# Shaping a minibinder for the Ig-like domain of alpha-protein kinase 3

The target is an immunoglobulin-like domain of human alpha-protein kinase 3.

Target sequence: PLFETTLKSRSVSEDSDVRFTCIVTGYPEPEVTWYKDDTELDRYCGLPKYEITHQGNRHTLQLYRCREEDAAIYQASAQNSKGIVSCSGVLE

The site lies mostly on beta strands, including target residues Y35, I73, Q75, I84 to S88, V90 and E92. Target loops add T6 to S9 and the acidic pair D37 and D38.

The binder is a helical protein of 90 residues, which at first has no reliable predicted placement on the target.

Starting sequence: MSELKKKTVRVIERMLEAIKYAPENFAEQIYDVIEYLIRRLKKLGDEALAKVVEKLEKRVKRILKKPPSEESKKELFKILKELKEVLEKN

Predicted complex (target, then binder):
Amino acid sequence: PLFETTLKSRSVSEDSDVRFTCIVTGYPEPEVTWYKDDTELDRYCGLPKYEITHQGNRHTLQLYRCREEDAAIYQASAQNSKGIVSCSGVLE
Amino acid sequence: MSELKKKTVRVIERMLEAIKYAPENFAEQIYDVIEYLIRRLKKLGDEALAKVVEKLEKRVKRILKKPPSEESKKELFKILKELKEVLEKN
């Protein structure tokens, strides 16, 4: 797989919403997994804190009402049978 | 303190798995992780460890100034392994 656009680190005020976005391509189509530090984020059950979505090759992690405890290293890992790539961004 | 170290080690392990395929902006990713770790270590009062990690940051910064190459990829791998070892010992 290949990241055409990688995550960018963000610094935001408390109670702000934040979006991490990446664009990933590959054949077979990669599966994308998101992590907060060492914890895999649930793709389906993140509300009200976060939401994981994608539209085509664009994958998004939306965080809501960010607080100090949301400061972490966030990663997107894209994997298929040909390999794995990841990218990271820091939220402050 | 050991929880921050444990979390960071697992983040590094995922980065080590990925490095063989996508070195282009990988140095930037490593730099961001290191910078975050330094700030957290200083906030918790472990400035001595933060200084050790700062030396690794400088090595990554030098790599950022060069075009990606196979040699850059090997050095980044080595830096990540060194960082992991430092965290595991402290």

Every structure and binding effect here is computed by a predictive model, and none is measured. Each variant is built on the best design so far, called the baseline, and compared with it. Its swaps carry forward only if it becomes the new baseline.

## The binder's first two helices and their connecting loop

Q: Does Y21Q/V33F do anything to binding at all?

A: Yes, it is predicted to weaken it. The binder's loop loses an aromatic ring and helix 2 gains one. Neither design settles reliably on the target, so contacts cannot explain the difference.

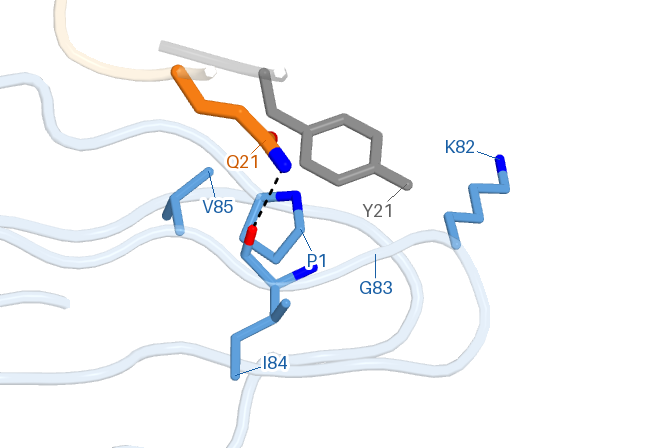
Binder swap Y21Q, with the old side chain gray, the new one orange, and target P1 and K82 to V85 blue. These views use one predicted model apiece and draw its polar contacts as dashes; the discussion ignores those that don't recur across predictions.

Q: What does R14K/R39A do to binding?

A: It weakens predicted binding. Helix 1 keeps its positive charge at position 14, while helix 2 loses one at 39. With placement still uncertain, neither swap can be singled out.

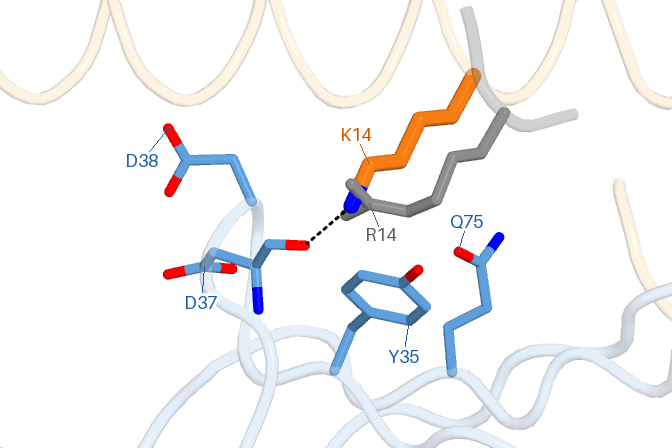
Binder swap R14K with target Y35, D37, D38 and Q75.

Q: Does R14L/Q29W/K43Y leave binding better or worse than the baseline?

A: Worse, by prediction. Charged or polar side chains on both helices become more hydrophobic, but no dependable complex emerges to show why that hurts.

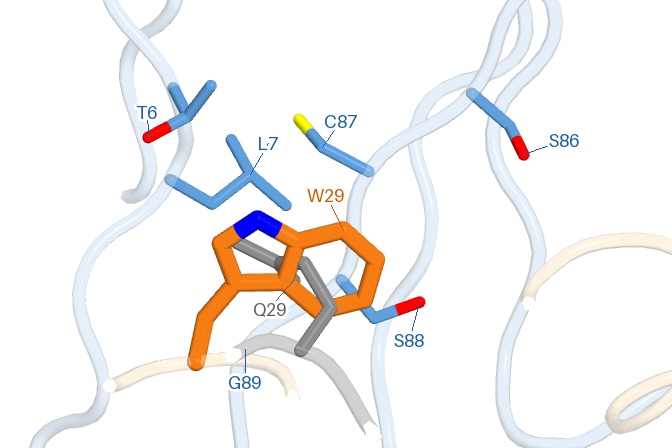
Binder swap Q29W with target T6, L7 and S86 to G89.

Q: Would the K7H/Q29H variant bind better or worse than the baseline?

A: Neither; it is expected to bind about the same. A new histidine in each of these helices leaves placement unresolved, and the starting design remains the baseline.

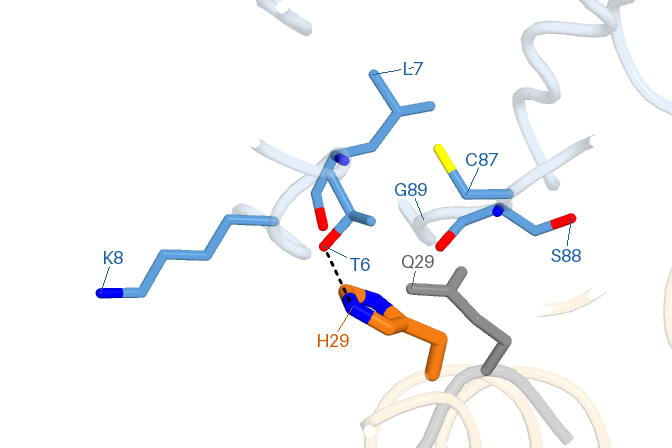
Binder swap Q29H with target T6 to K8 and C87 to G89.

Q: Does K7Q/N25D affect binding at all?

A: Yes, it strengthens predicted binding and becomes the baseline. The binder now has a credible placement. Its Q7, on helix 1, rests against target D37 and D38. Its D25, on helix 2, hydrogen-bonds to target T6 and forms a salt bridge with target K8. Pairing opposite charges plausibly helps, although the swaps are not tested separately.

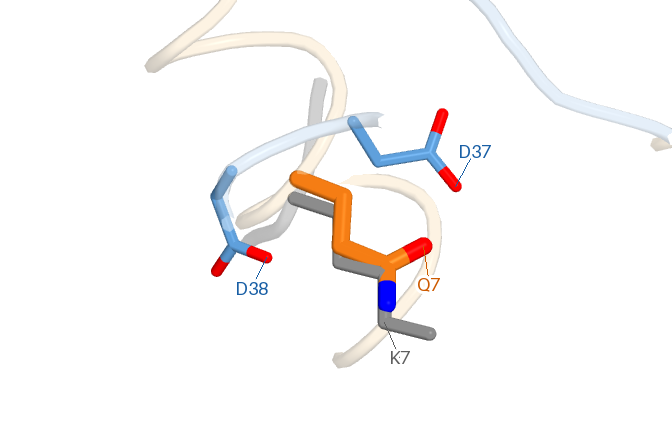
Binder swap K7Q with target D37 and D38.

## The target's strands

Q: What does A18S/Q29E do to binding?

A: Nothing notable; modelled binding holds steady. In the binder's loop, A18 simply touches target S86, whereas S18 hydrogen-bonds to its backbone and also meets V85. On helix 2, E29 keeps the glutamine's contacts with target C87 and S88 and adds a hydrogen bond to S88. Binder D25 loses its bond to target T6, which may offset these gains.

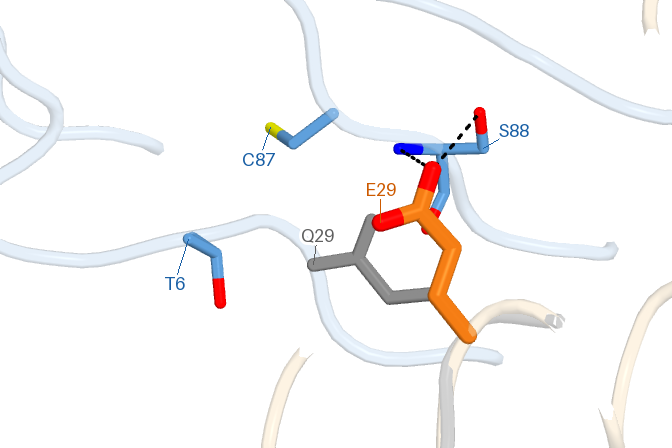
Binder swap Q29E with target T6, C87 and S88.

Q: Does L4Y/A18S/Y36H leave binding better or worse than the baseline?

A: Better, by prediction, and all three swaps carry forward. On helix 2, H36 stays against target A72, I73 and V90, trading the tyrosine's hydrogen bond to the A71 backbone for one to E92. Binder S18 again bonds to the target's S86 backbone, while position 4 on helix 1 makes no lasting contact before or after. The new bonds may outweigh the contacts that binder Q7 and R14 lose with target D37.

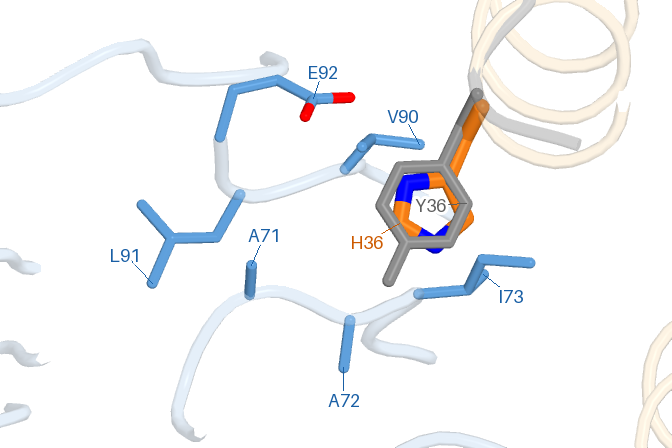
Binder swap Y36H with target A71 to I73 and V90 to E92.

Q: Would the R14Y/D25T variant bind better or worse than the baseline?

A: Far worse, the model predicts, and its placement becomes uncertain. In the baseline, binder R14 lies against target Y35 and hydrogen-bonds to Q75, while binder D25 engages target T6 and K8. Tyrosine cannot copy arginine's flexible reach, and threonine cannot form a salt bridge, so either could be responsible.

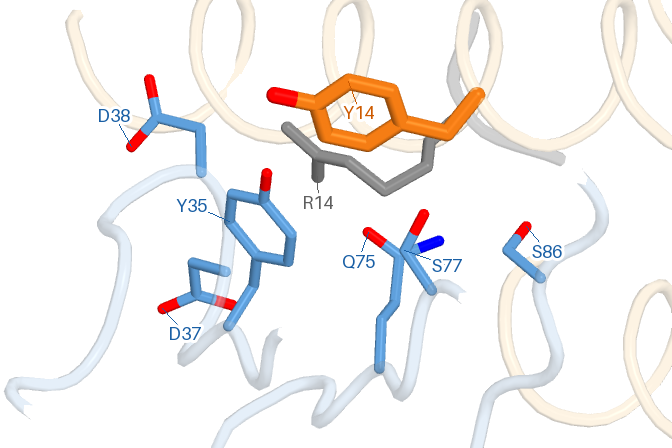
Binder swap R14Y with target residues including Y35, D38, Q75 and S86.

Q: Does V11G/H36N do anything to binding?

A: Yes, it greatly weakens predicted binding, leaving no trustworthy arrangement. In the baseline, V11 on helix 1 nestles against target D37 and I73, and binder H36 covers target A72, I73 and V90. Glycine removes a side chain and tends to destabilize helices, while asparagine offers less surface than a ring. Poorer packing around target I73 is a possible cause.

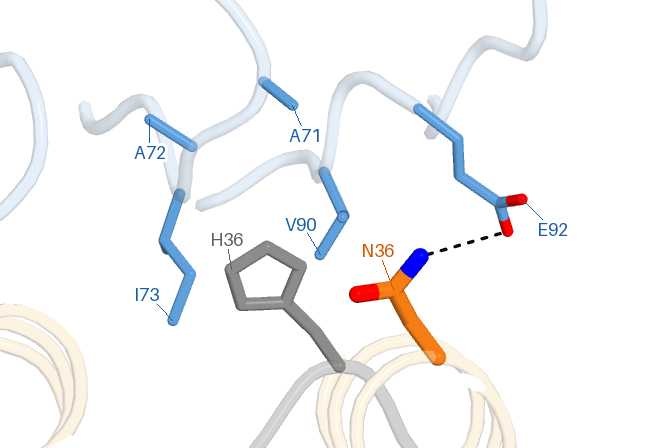
Binder swap H36N with target A71 to I73, V90 and E92.

Q: What does R14T/Q29V do to binding?

A: It sharply weakens computed binding, and the binder no longer docks reliably. In the baseline, R14 reaches target Y35 and Q75, and binder Q29 hydrogen-bonds to the target's S88 backbone. Both replacements are short and beta-branched, so they may fall short of these partners or unsettle their helices.

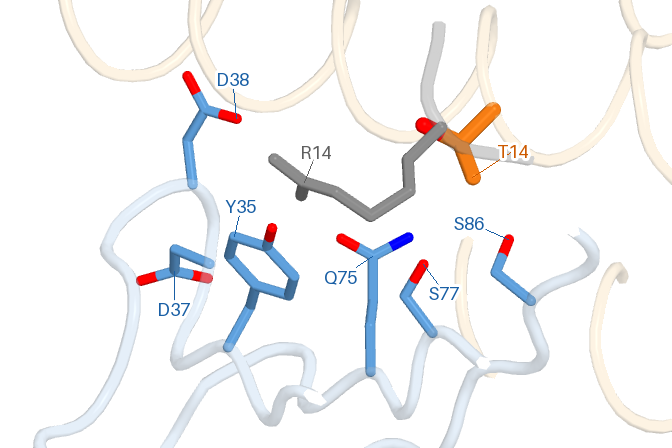
Binder swap R14T with target residues including Y35, D38, Q75 and S86.

## The binder's loop and the surrounding polar contacts

Q: Does Y21M/E35R leave binding better or worse than the baseline?

A: Better, in the prediction, and this becomes the baseline. In the binder's loop, Y21 leans on target V85, whereas M21 meets target T6 and C87. Position 35 on helix 2 has no steady partner either way.

Elsewhere, binder E17 gains hydrogen bonds to target S86, including a backbone-to-backbone link, and binder R14 gains a salt bridge to target D38 while losing its backbone bond to S86. Binder P23 and D25 give up a contact and a hydrogen bond, respectively, with target T6. Flexible methionine may let the loop reseat, though the charge reversal could also contribute.

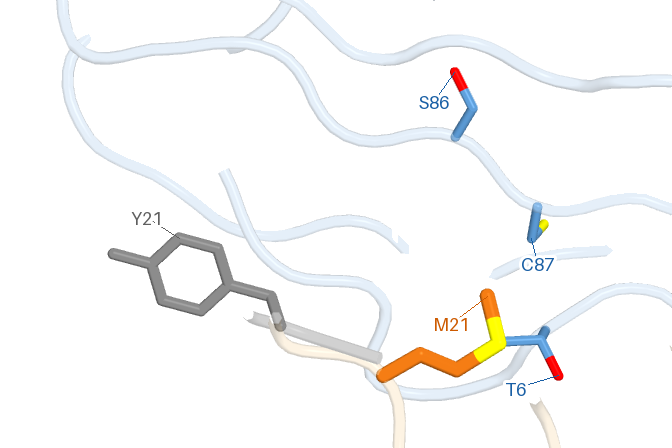
Binder swap Y21M, with the old binder laid onto the new pose, beside target T6, S86 and C87.

Q: Would the E17Q/R39T variant bind better or worse than the baseline?

A: Neither; predicted binding is about equal. Binder Q17 keeps the glutamate's bonds to target S86 and contact with I84, and adds V85, suggesting that these interactions need no charge. Binder T39 loses the arginine's salt bridge to target E92 without an evident net cost.

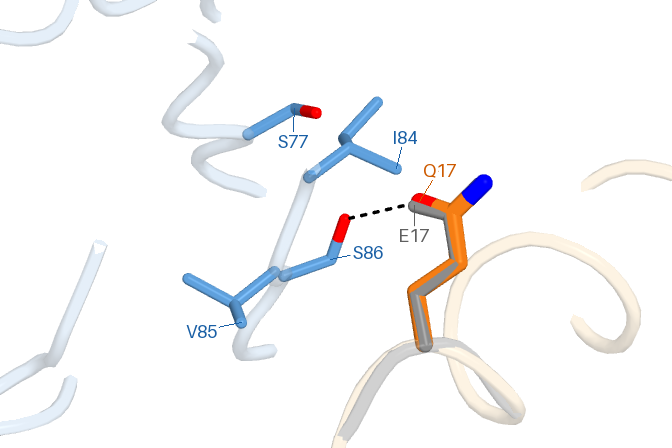
Binder swap E17Q with target S77 and I84 to S86.

Q: Does R10K/M15T/Q29H change binding at all?

A: Yes, it is predicted to weaken it greatly. On helix 1, K10 still touches target D38 but lacks the arginine's salt bridge, and T15 hydrogen-bonds to target Q75, which methionine only grazes. Binder H29 keeps the glutamine's bonds to target T6 and S88 and adds one to the L7 backbone.

Elsewhere, binder R14 and D25 lose their salt bridges to target D38 and K8, and binder D32 no longer rests against target S9. Binder R35 gains a bridge to target E92, and binder L37 meets target I73. The lost charge pairs may matter more than all the gains.

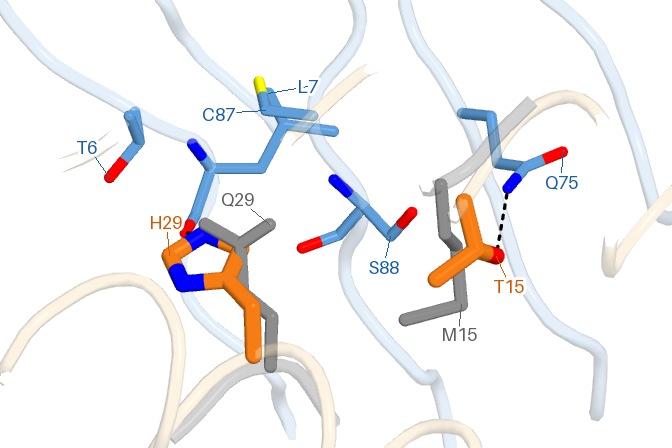
Binder swaps Q29H/M15T with target T6, L7, Q75, C87 and S88.

Q: What does R14K/R40K do to binding?

A: Little; binding is expected to hold steady. Binder K14 keeps the salt bridge to target D38 and the contact with Y35 and Q75, but loses the Q75 hydrogen bond and the S86 contact. On helix 2, K40 drops the bond to the target's A71 backbone. A long, positive side chain seems sufficient at 14 in this setting, although R14K earlier fared worse alongside R39A.

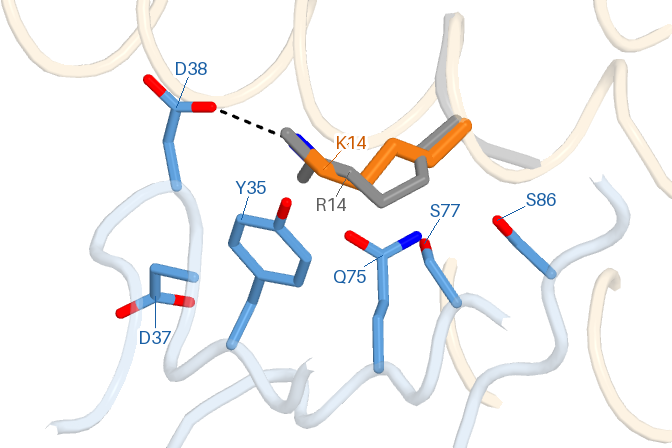
Binder swap R14K with target residues including Y35, D38, Q75 and S86.

Q: Does K20R/E28Q leave binding better or worse than the baseline?

A: Better, as modelled, and both swaps are kept. In the binder's loop, K20 only brushes target P1, L2 and V85, while R20 settles against L2. Arginine's broad, flat end may provide more packing surface. On helix 2, Q28 gives up a salt bridge to target K8, so the contacts only partly explain the gain.

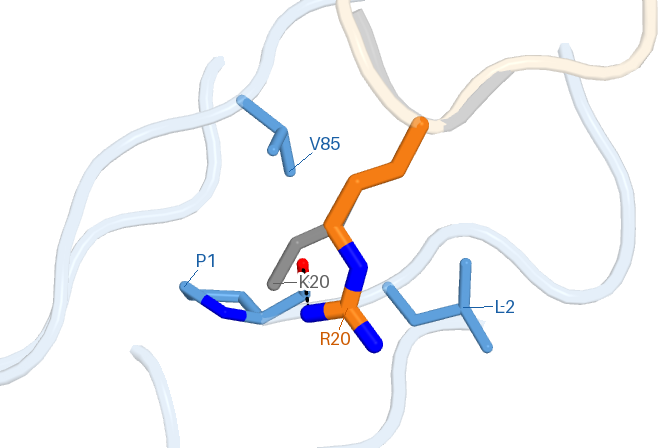
Binder swap K20R with target P1, L2 and V85.

Q: Would the Q7K/D32A variant bind better or worse than the baseline?

A: Worse, by prediction. Binder Q7 sits against target D37 and D38, whereas K7 merely skims D38 and T39 despite its complementary charge. On helix 2, A32 still touches target V90 but loses the aspartate's hydrogen bond and contact with target S9. Either loss could account for the decline.

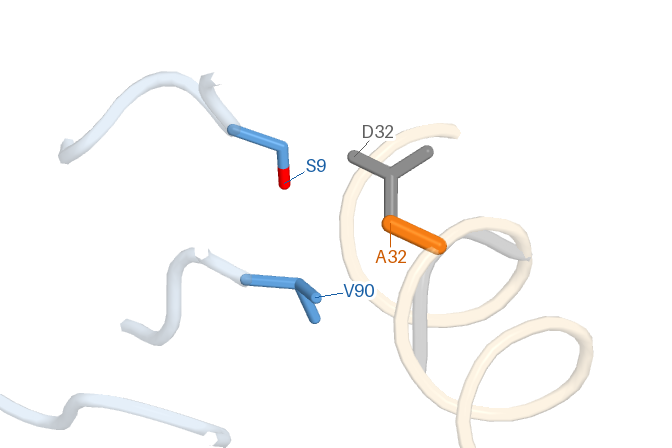
Binder swap D32A with target S9 and V90.

## The whole interface

The best design carries L4Y/K7Q/A18S/K20R/Y21M/N25D/E28Q/E35R/Y36H. It is predicted to bind far better than the start, with a confidently modelled interface.

Final sequence: MSEYKKQTVRVIERMLESIRMAPEDFAQQIYDVIRHLIRRLKKLGDEALAKVVEKLEKRVKRILKKPPSEESKKELFKILKELKEVLEKN

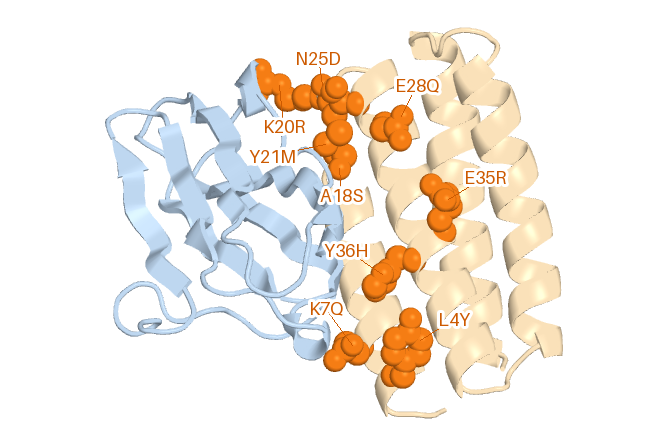
The final complex, with the target pale blue, the binder pale orange, and side chains that differ from the start as orange spheres.

On binder helix 1, the predictions favor glutamine at 7 and valine at 11, beside target D37, with long, positive side chains at 10 and 14 pairing with target D38. In the binder's loop, they favor serine at 18 and glutamate or glutamine at 17 to hydrogen-bond with target S86, arginine at 20 against target L2, and methionine at 21 against target T6 and C87.

On helix 2, they favor hydrogen-bonding side chains at 29 and 32, facing target S88 and S9, and histidine at 36 over target A72, I73 and V90. Binder V33 also meets target I73, while binder R39, R40 and K43 reach target E92, A71 and E68, respectively. The contacts from 39 and 40 appear dispensable, and binder D25 has no steady partner in the final complex.

The predictions disfavor variants with uncharged residues at binder position 14, smaller side chains at 11, 29, 32 or 36, or broken salt bridges to target D38. Because every variant combines swaps, these preferences for individual positions remain inferences.